Reshaping a nanobody against a bacterial DUF1456 domain-containing protein

An exposed leucine, sitting near the end of a helix with two aspartates close by, was the most distinctive residue of this site on a bacterial DUF1456 domain-containing protein. The binder was a 120-residue nanobody. None of the designs here was made or assayed, so every structure and outcome is a computed prediction.

Target sequence: MTNNDILRSLRYTFDFSDDEMISIFGLGTLEISRTEVSDWLKKDDDPESKPIYDKDLAAFLNGLIIKNRGKKEGEQPLPEKSLNNNTIFRKLKIAMNMKDEDILDTLDLIGFRFGKHELSALFRKPEQSQYRPCKDQVLRNFLRGLQEKYRPAGGS

Starting nanobody: QVQLVESGGALVQPGGSLRLSCAASGRTSSTRVIRWYRQAPGKEREWVAYISLRIDKILYEDSVKGRFTISRDDARNTVYLQMNSLKPEDTAVYYCAALALRGSSLPRYWGQGTQVTVSS

Backbone model:
Amino acid sequence: MTNNDILRSLRYTFDFSDDEMISIFGLGTLEISRTEVSDWLKKDDDPESKPIYDKDLAAFLNGLIIKNRGKKEGEQPLPEKSLNNNTIFRKLKIAMNMKDEDILDTLDLIGFRFGKHELSALFRKPEQSQYRPCKDQVLRNFLRGLQEKYRPAGGS
Amino acid sequence: QVQLVESGGALVQPGGSLRLSCAASGRTSSTRVIRWYRQAPGKEREWVAYISLRIDKILYEDSVKGRFTISRDDARNTVYLQMNSLKPEDTAVYYCAALALRGSSLPRYWGQGTQVTVSS
């Protein structure tokens, strides 16, 4: 699962326009053009498709947190230069204001069973002994659950 | 806003069959998931079967696979649990629960339960 897949999934889930996407990136301290957003949203088989790198996806996720939770006073967090599934998942959890129970219910929308202790292990710091790396399947199912939760019926 | 009523529980001999019903009323169009649970005396409630009403996904707990079948009748807003080859360890109160979408929340609604007894 690529960073472009994640960006496209989030655009679809929340039905963001290109202008809304640009605004979210800007909230995350990344100023971009409509062409750059459009190229990142293109499907992989489009010859005009461009990869979105970790730092730029992190800026979008930070912007999504600000959009949904409000801007905090003082210094804004810098985007991570490197992302993994755990960090992406944690940013989404924060952006959607979810407790662990809310995440488990979201996964239940698509029949993906996940234990409460397994879930909490994903949000530990990597140096902690209880830390567990988040597999692509887990993040993919969470994104699918978000789609079922926020995207209205009527798509095929 | 969603009410659930289970029915069909009975006393049956081992090897027998029962069909449970979970009838939904109220704002049933918001219902996304129906789960069957069971609770035997002195034990914790355990899930038995799952159906997503939107994506048509069905799952079973391992001990009931091949014996239990979940199905739906949308016209009656009812989900069924067909239970075949019943064993004494299937004895429990069976509950259905609905996971419904209400704005940005996913409230869960429970039925009152129906008693299934498998006894020789």

Numbering runs sequentially along each chain and follows no antibody scheme. The leucine was target L109, and in the starting model it was surrounded by binder R32 and V33 from CDR1 and L99 and L106 from CDR3. Binder R35 formed a salt bridge with target D108, and binder R108 paired with both D105 and D108. CDR2 covered target I110 and G111, where the helix gives way to a loop, and reached across to target E148. Each mutant was compared with the current lead, initially this starting design.

The first mutant, K57→Y in CDR2, was predicted to bind far worse. The lysine had donated a hydrogen bond to the backbone of target I110, and with tyrosine the model found no reliable placement for the nanobody. Helix ends expose carbonyl oxygens that suit a flexible, positive side chain, which a stiff phenol may have been unable to imitate.

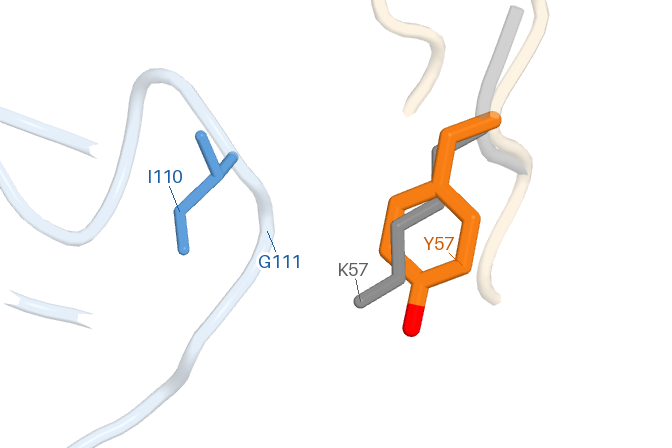
Binder K57→Y overlaid on the lead's pose near target I110 and G111, with the old side chain gray, the new one orange and target residues blue. Throughout, dashed lines are the polar contacts of just the one model drawn; the text follows the consensus of the predictions, so the two can differ.

L101→R in CDR3 was expected to reduce affinity sharply. The leucine had only grazed target K149, yet the mutant had no dependable binding mode. Bringing a positive charge up to a lysine was one plausible cause.

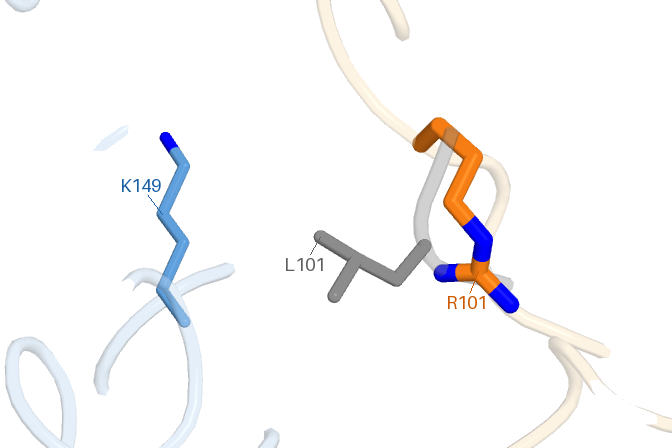
Binder L101→R overlaid on the lead's pose, beside target K149.

With R32→I in CDR1, the nanobody was much less likely to bind, by the model. The arginine had rested against target L109, and no convincing complex emerged without it. Isoleucine might seem a natural partner for leucine, but arginine also offers a hydrocarbon stretch, with more reach and flexibility.

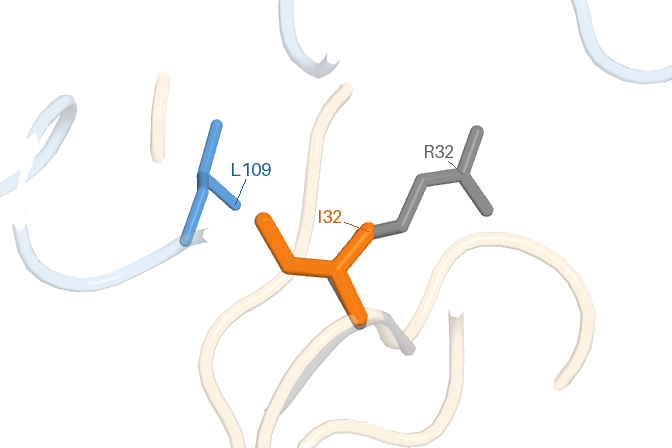
Binder R32→I superimposed on the lead's pose, next to target L109.

K57→F was predicted to be severely damaging. Phenylalanine has no side-chain donor to replace the hydrogen bond to target I110, and the docking became uncertain. Since tyrosine had fared similarly, an aromatic ring seemed a poor fit here with or without a hydroxyl.

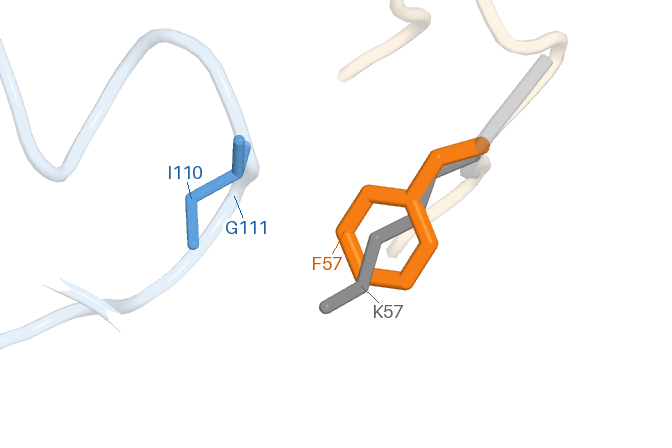
Binder K57→F placed on the lead's pose, with target I110 and G111.

A mutant combining T31→I in CDR1 with L101→R and S105→G in CDR3 was far inferior by the score. Neither T31 nor S105 had made a consistent target contact, and the new complex could not be modelled with confidence. L101→R had been harmful alone and might have sufficed, so little could be learned about its companions.

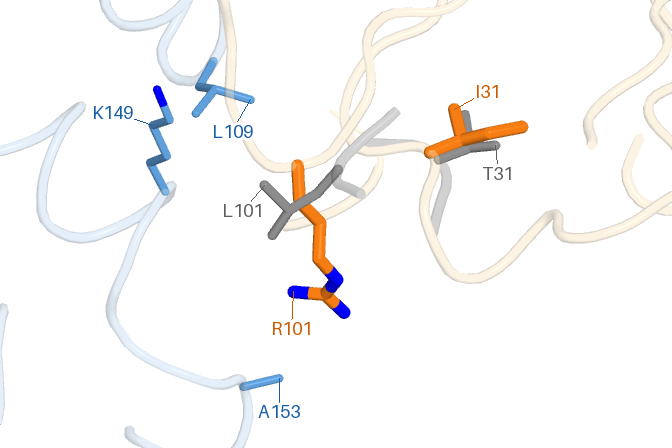
Binder L101→R and T31→I overlaid on the lead's pose, with target L109, K149 and A153.

R32→G was predicted to bind much worse. Glycine removed the side chain that had lain against target L109, and the model no longer settled on an orientation. Lost packing and a floppier CDR1 were both reasonable explanations.

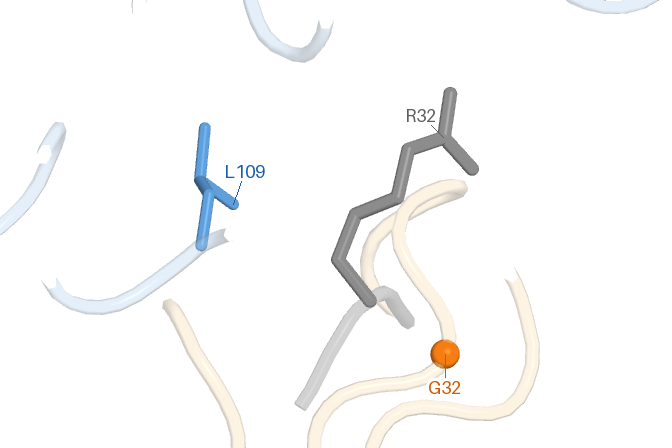
Binder R32→G set on the lead's pose, beside target L109.

Together, R32→F and the CDR3 substitutions L101→Q and R102→K were expected to reduce affinity greatly. In the lead, R32 met target L109, L101 brushed target K149, and R102 had no regular partner. The mutant gave no trustworthy structure. Blame could not be divided, although the earlier results at position 32 made the loss of that arginine a suspect.

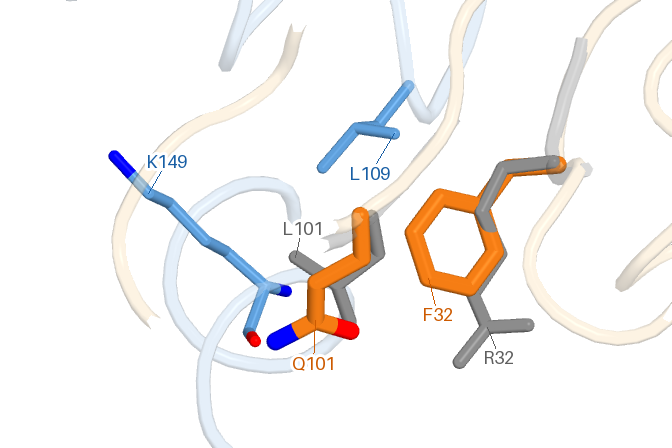
Binder R32→F and L101→Q overlaid on the lead's pose, near target L109 and K149.

The model rated L59→F, in CDR2, far less likely to bind. The leucine had sat against target G111, and the phenylalanine version could not be placed reliably. Contact with a glycine means lying close to the target's main chain, which may have left too little room for a rigid ring.

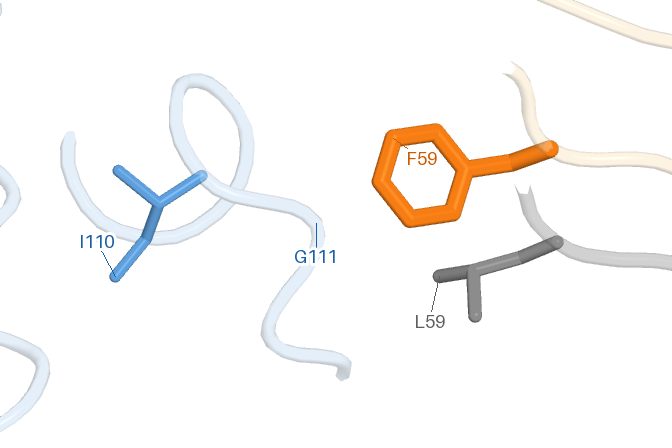
Binder L59→F with target I110 and G111.

R54→K in CDR2, made alongside L99→I and L101→F in CDR3, was predicted to be highly damaging. R54 had formed a salt bridge with target E148, L99 had touched target D105, D108 and L109, and L101 had been at the fringe of target K149. No credible binding mode remained. Charge and hydrophobic character were conserved, so altered reach or shape probably mattered, though it was unclear at which position.

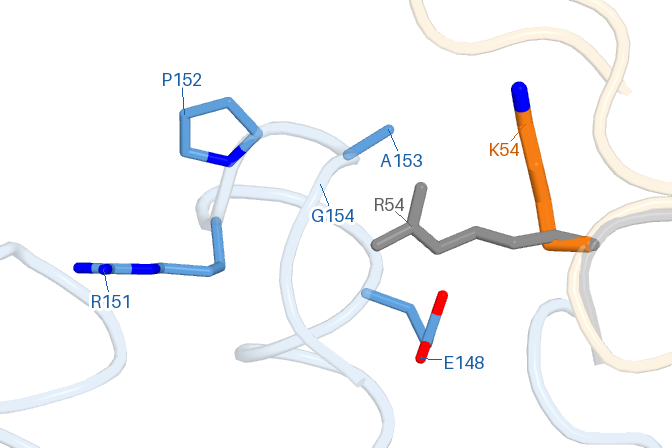
Binder R54→K superimposed on the lead's pose, with target E148 and R151 through G154.

On its own, R54→T was far inferior by the score. Threonine is neutral and too short to reproduce the salt bridge to target E148, and the predicted complex became unreliable. This suggested that the ion pair anchored that edge of the interface.

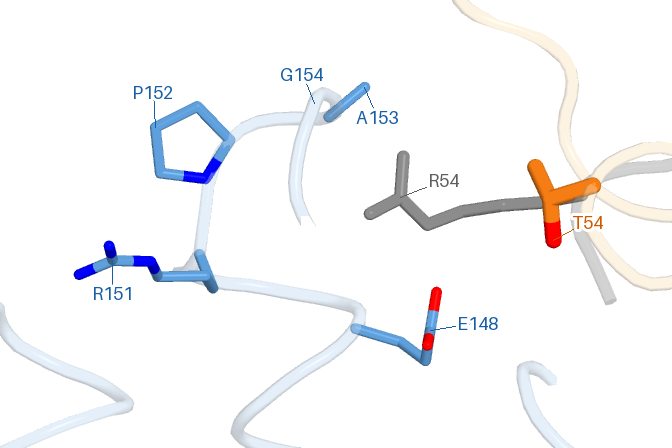
Binder R54→T placed on the lead's pose, with target E148 and R151 through G154.

The combination of Y50→M and R54→Y in CDR2 with L99→F was predicted to bind far worse. It gave up the tyrosine's hydrogen bonds to the backbone of target D108, L109 and G111, removed the charge facing target E148, and added bulk against the helix. The model could not dock it convincingly. Losing R54 might have been enough, but no substitution was isolated.

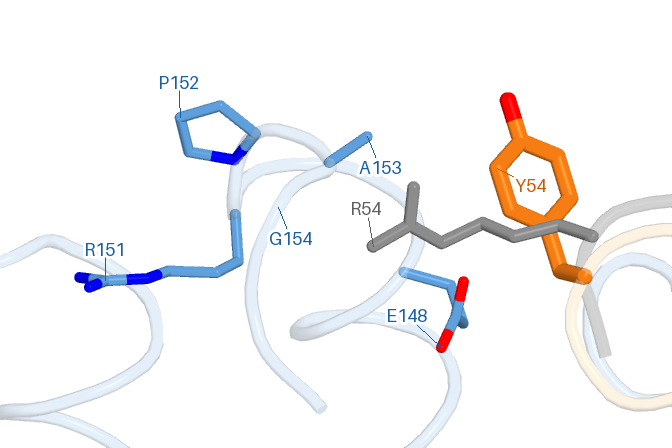
Binder R54→Y overlaid on the lead's pose, near target E148 and R151 through G154.

P107→V in CDR3 was expected to enhance affinity greatly. Neither proline nor valine made a persistent target contact, so the contacts did not explain the gain. Proline restricts the backbone, and replacing it may have let the neighbouring binder residues L106 and R108 sit more comfortably. This mutant became the current lead, and V107 was carried forward.

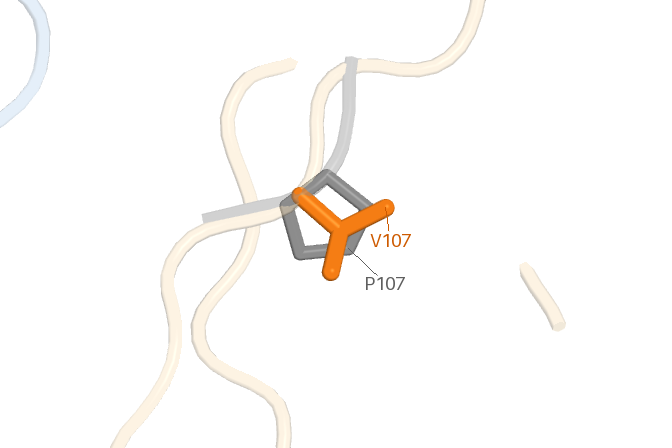
Binder P107→V, with no target residue near enough to be drawn.

Y50→I, made on that background, was predicted to bind worse. The tyrosine's hydrogen bonds to the backbone of target D108, L109 and G111 disappeared, and isoleucine leaned on target R113 instead. Elsewhere, binder V33 gained contact with target D108, binder S52 bonded to that residue's backbone, and binder R35 paired with target D105. Binder K57 lost its bond to target I110, while binder L99 and R108 let go of target D108. The new contacts apparently did not repay the losses, and the lead was kept.

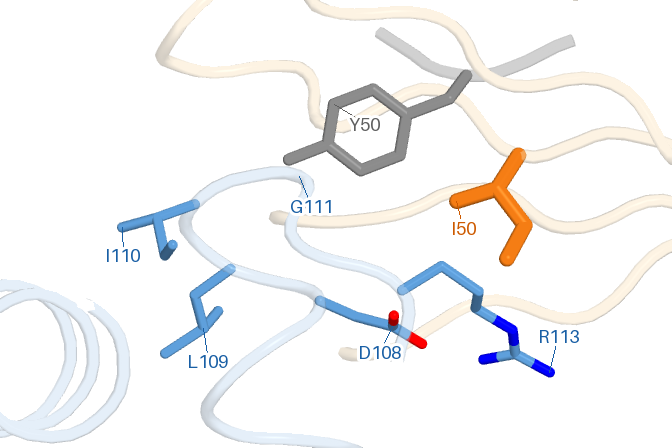
Binder Y50→I among target D108, L109, I110, G111 and R113.

Introducing T31→I, Y50→L and L106→F together was predicted to be advantageous. The nanobody shifted on the target. I31, like the threonine before it, had no lasting contact, and L50 gave up the tyrosine's hydrogen bonds but stayed against target D108. In CDR3, F106 kept the leucine's contacts with target D105, L109 and K149 and extended to D102 and T106, as a broader side chain lying between helices could.

Binder S52 now bonded to the backbone of target L109, and the other gains and losses, at binder V33, R35, K57, L99 and R108, matched those seen with Y50→I. That shared rearrangement was therefore unlikely to explain the improvement alone. The wider footprint of F106 was an attractive explanation, but no mutant tested it separately. All three substitutions passed into the current lead.

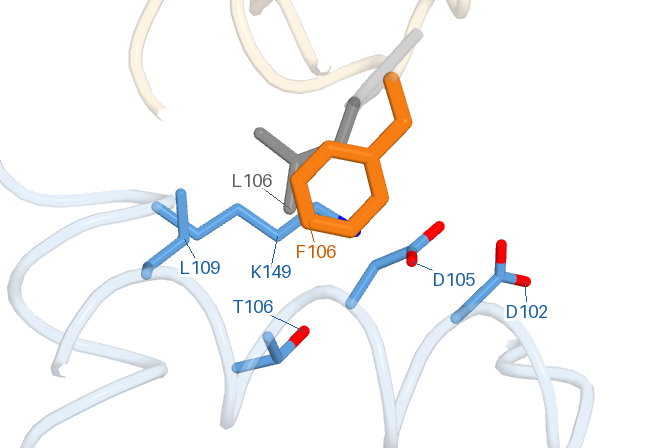
Binder L106→F with target D102, D105, T106, L109 and K149.

Against this lead, L50→F and K57→D in CDR2 plus S104→H in CDR3 made binding much less likely, by the model. The replaced residues had contacted target D108, G111 and Y150, respectively, and the mutant had no well-defined pose. An aspartate near the helix-end carbonyls and target D108 could have been repelled, and either new ring could have crowded the interface.

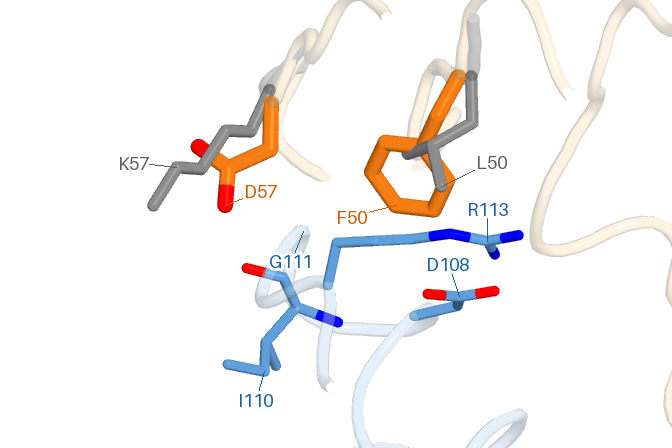
Binder L50→F and K57→D overlaid on the lead's pose, with target D108, I110, G111 and R113.

A large drop in affinity was expected from S52→W, R54→H and F106→W in combination. The small serine had bonded to the backbone of target L109, the arginine had paired with target E148, and the phenylalanine had spanned target D102 to K149. No reliable complex was obtained. Either tryptophan may have been too large, and histidine, shorter and mostly neutral, was unlikely to preserve the salt bridge.

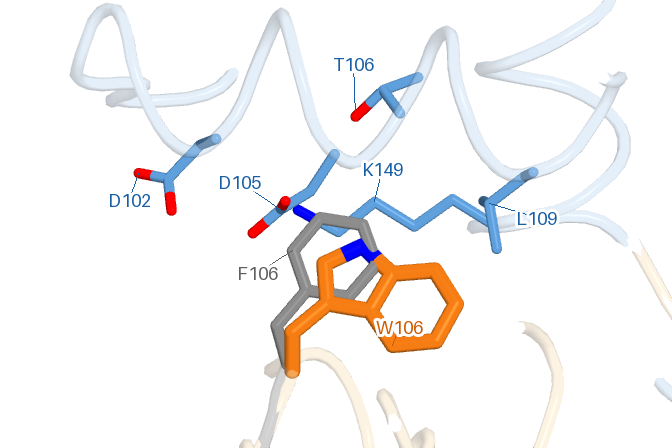
Binder F106→W superimposed on the lead's pose, with target D102, D105, T106, L109 and K149.

L101→R, tried again on the current lead, was far inferior by the score. The leucine had by now settled against target K149. Arginine instead made hydrogen bonds to the backbone of target E148 and K149, but binder S104 lost contact with target Y150, and binder F106 came away from target D102 and D105. The new bonds seemed to come at the expense of packing along CDR3, and the substitution was not kept.

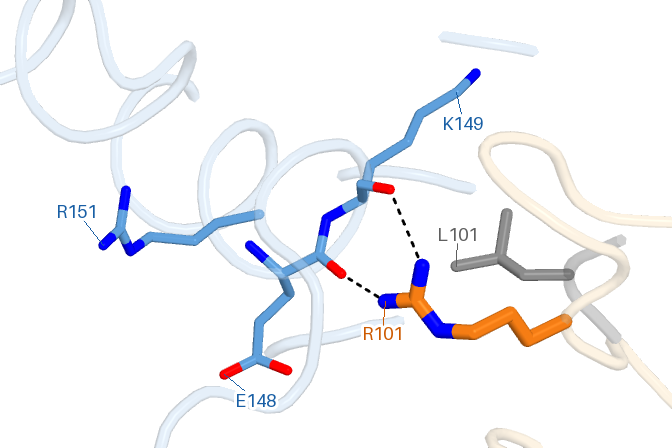
Binder L101→R with target E148, K149 and R151.

The best design overall carried T31→I, Y50→L, L106→F and P107→V. It was predicted to bind far better than the starting nanobody, and its interface was modelled with confidence.

Final nanobody: QVQLVESGGALVQPGGSLRLSCAASGRTSSIRVIRWYRQAPGKEREWVALISLRIDKILYEDSVKGRFTISRDDARNTVYLQMNSLKPEDTAVYYCAALALRGSSFVRYWGQGTQVTVSS

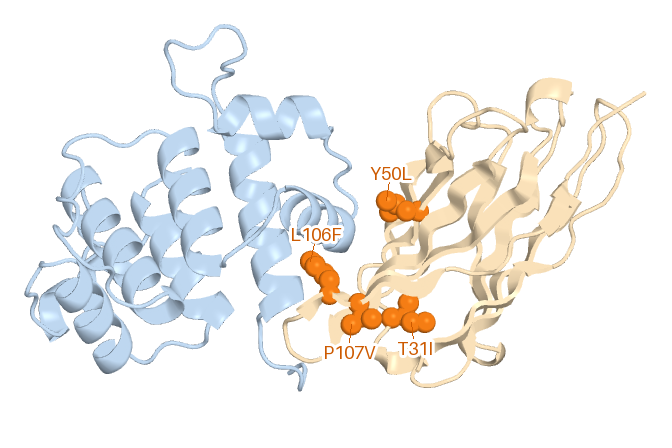
The whole final complex, with the target pale blue, the binder pale orange and the side chains that differ from the start as orange spheres.

For this target, the predictions favored a closely fitted nonpolar centre with long positive side chains around it. Binder R32 and V33 covered target L109, joined by a phenylalanine at 106 that reached across to target K149, while leucines at 99 and 101 lay against target D105 and K149. Arginines served the target's acidic residues: binder R35 for D105 and D108, binder R108 for E101, D102 and D105, and binder R54 for E148. Around the helix end and the loop after it, the favored design had a small hydrogen-bonding serine at 52, lysine at 57, and nonpolar W47, L50, I55 and L59. Valine in place of proline at 107 was the only gain traced to a single substitution, while I31, L50 and F106 were supported only as a set.

The predictions argued against shortening R32 or R54, placing aromatic rings at 57 or 59, and using isoleucine at 50 or arginine at 101. Aspartate at 57 and tryptophan at 52 or 106 also looked risky, although they appeared only alongside other substitutions.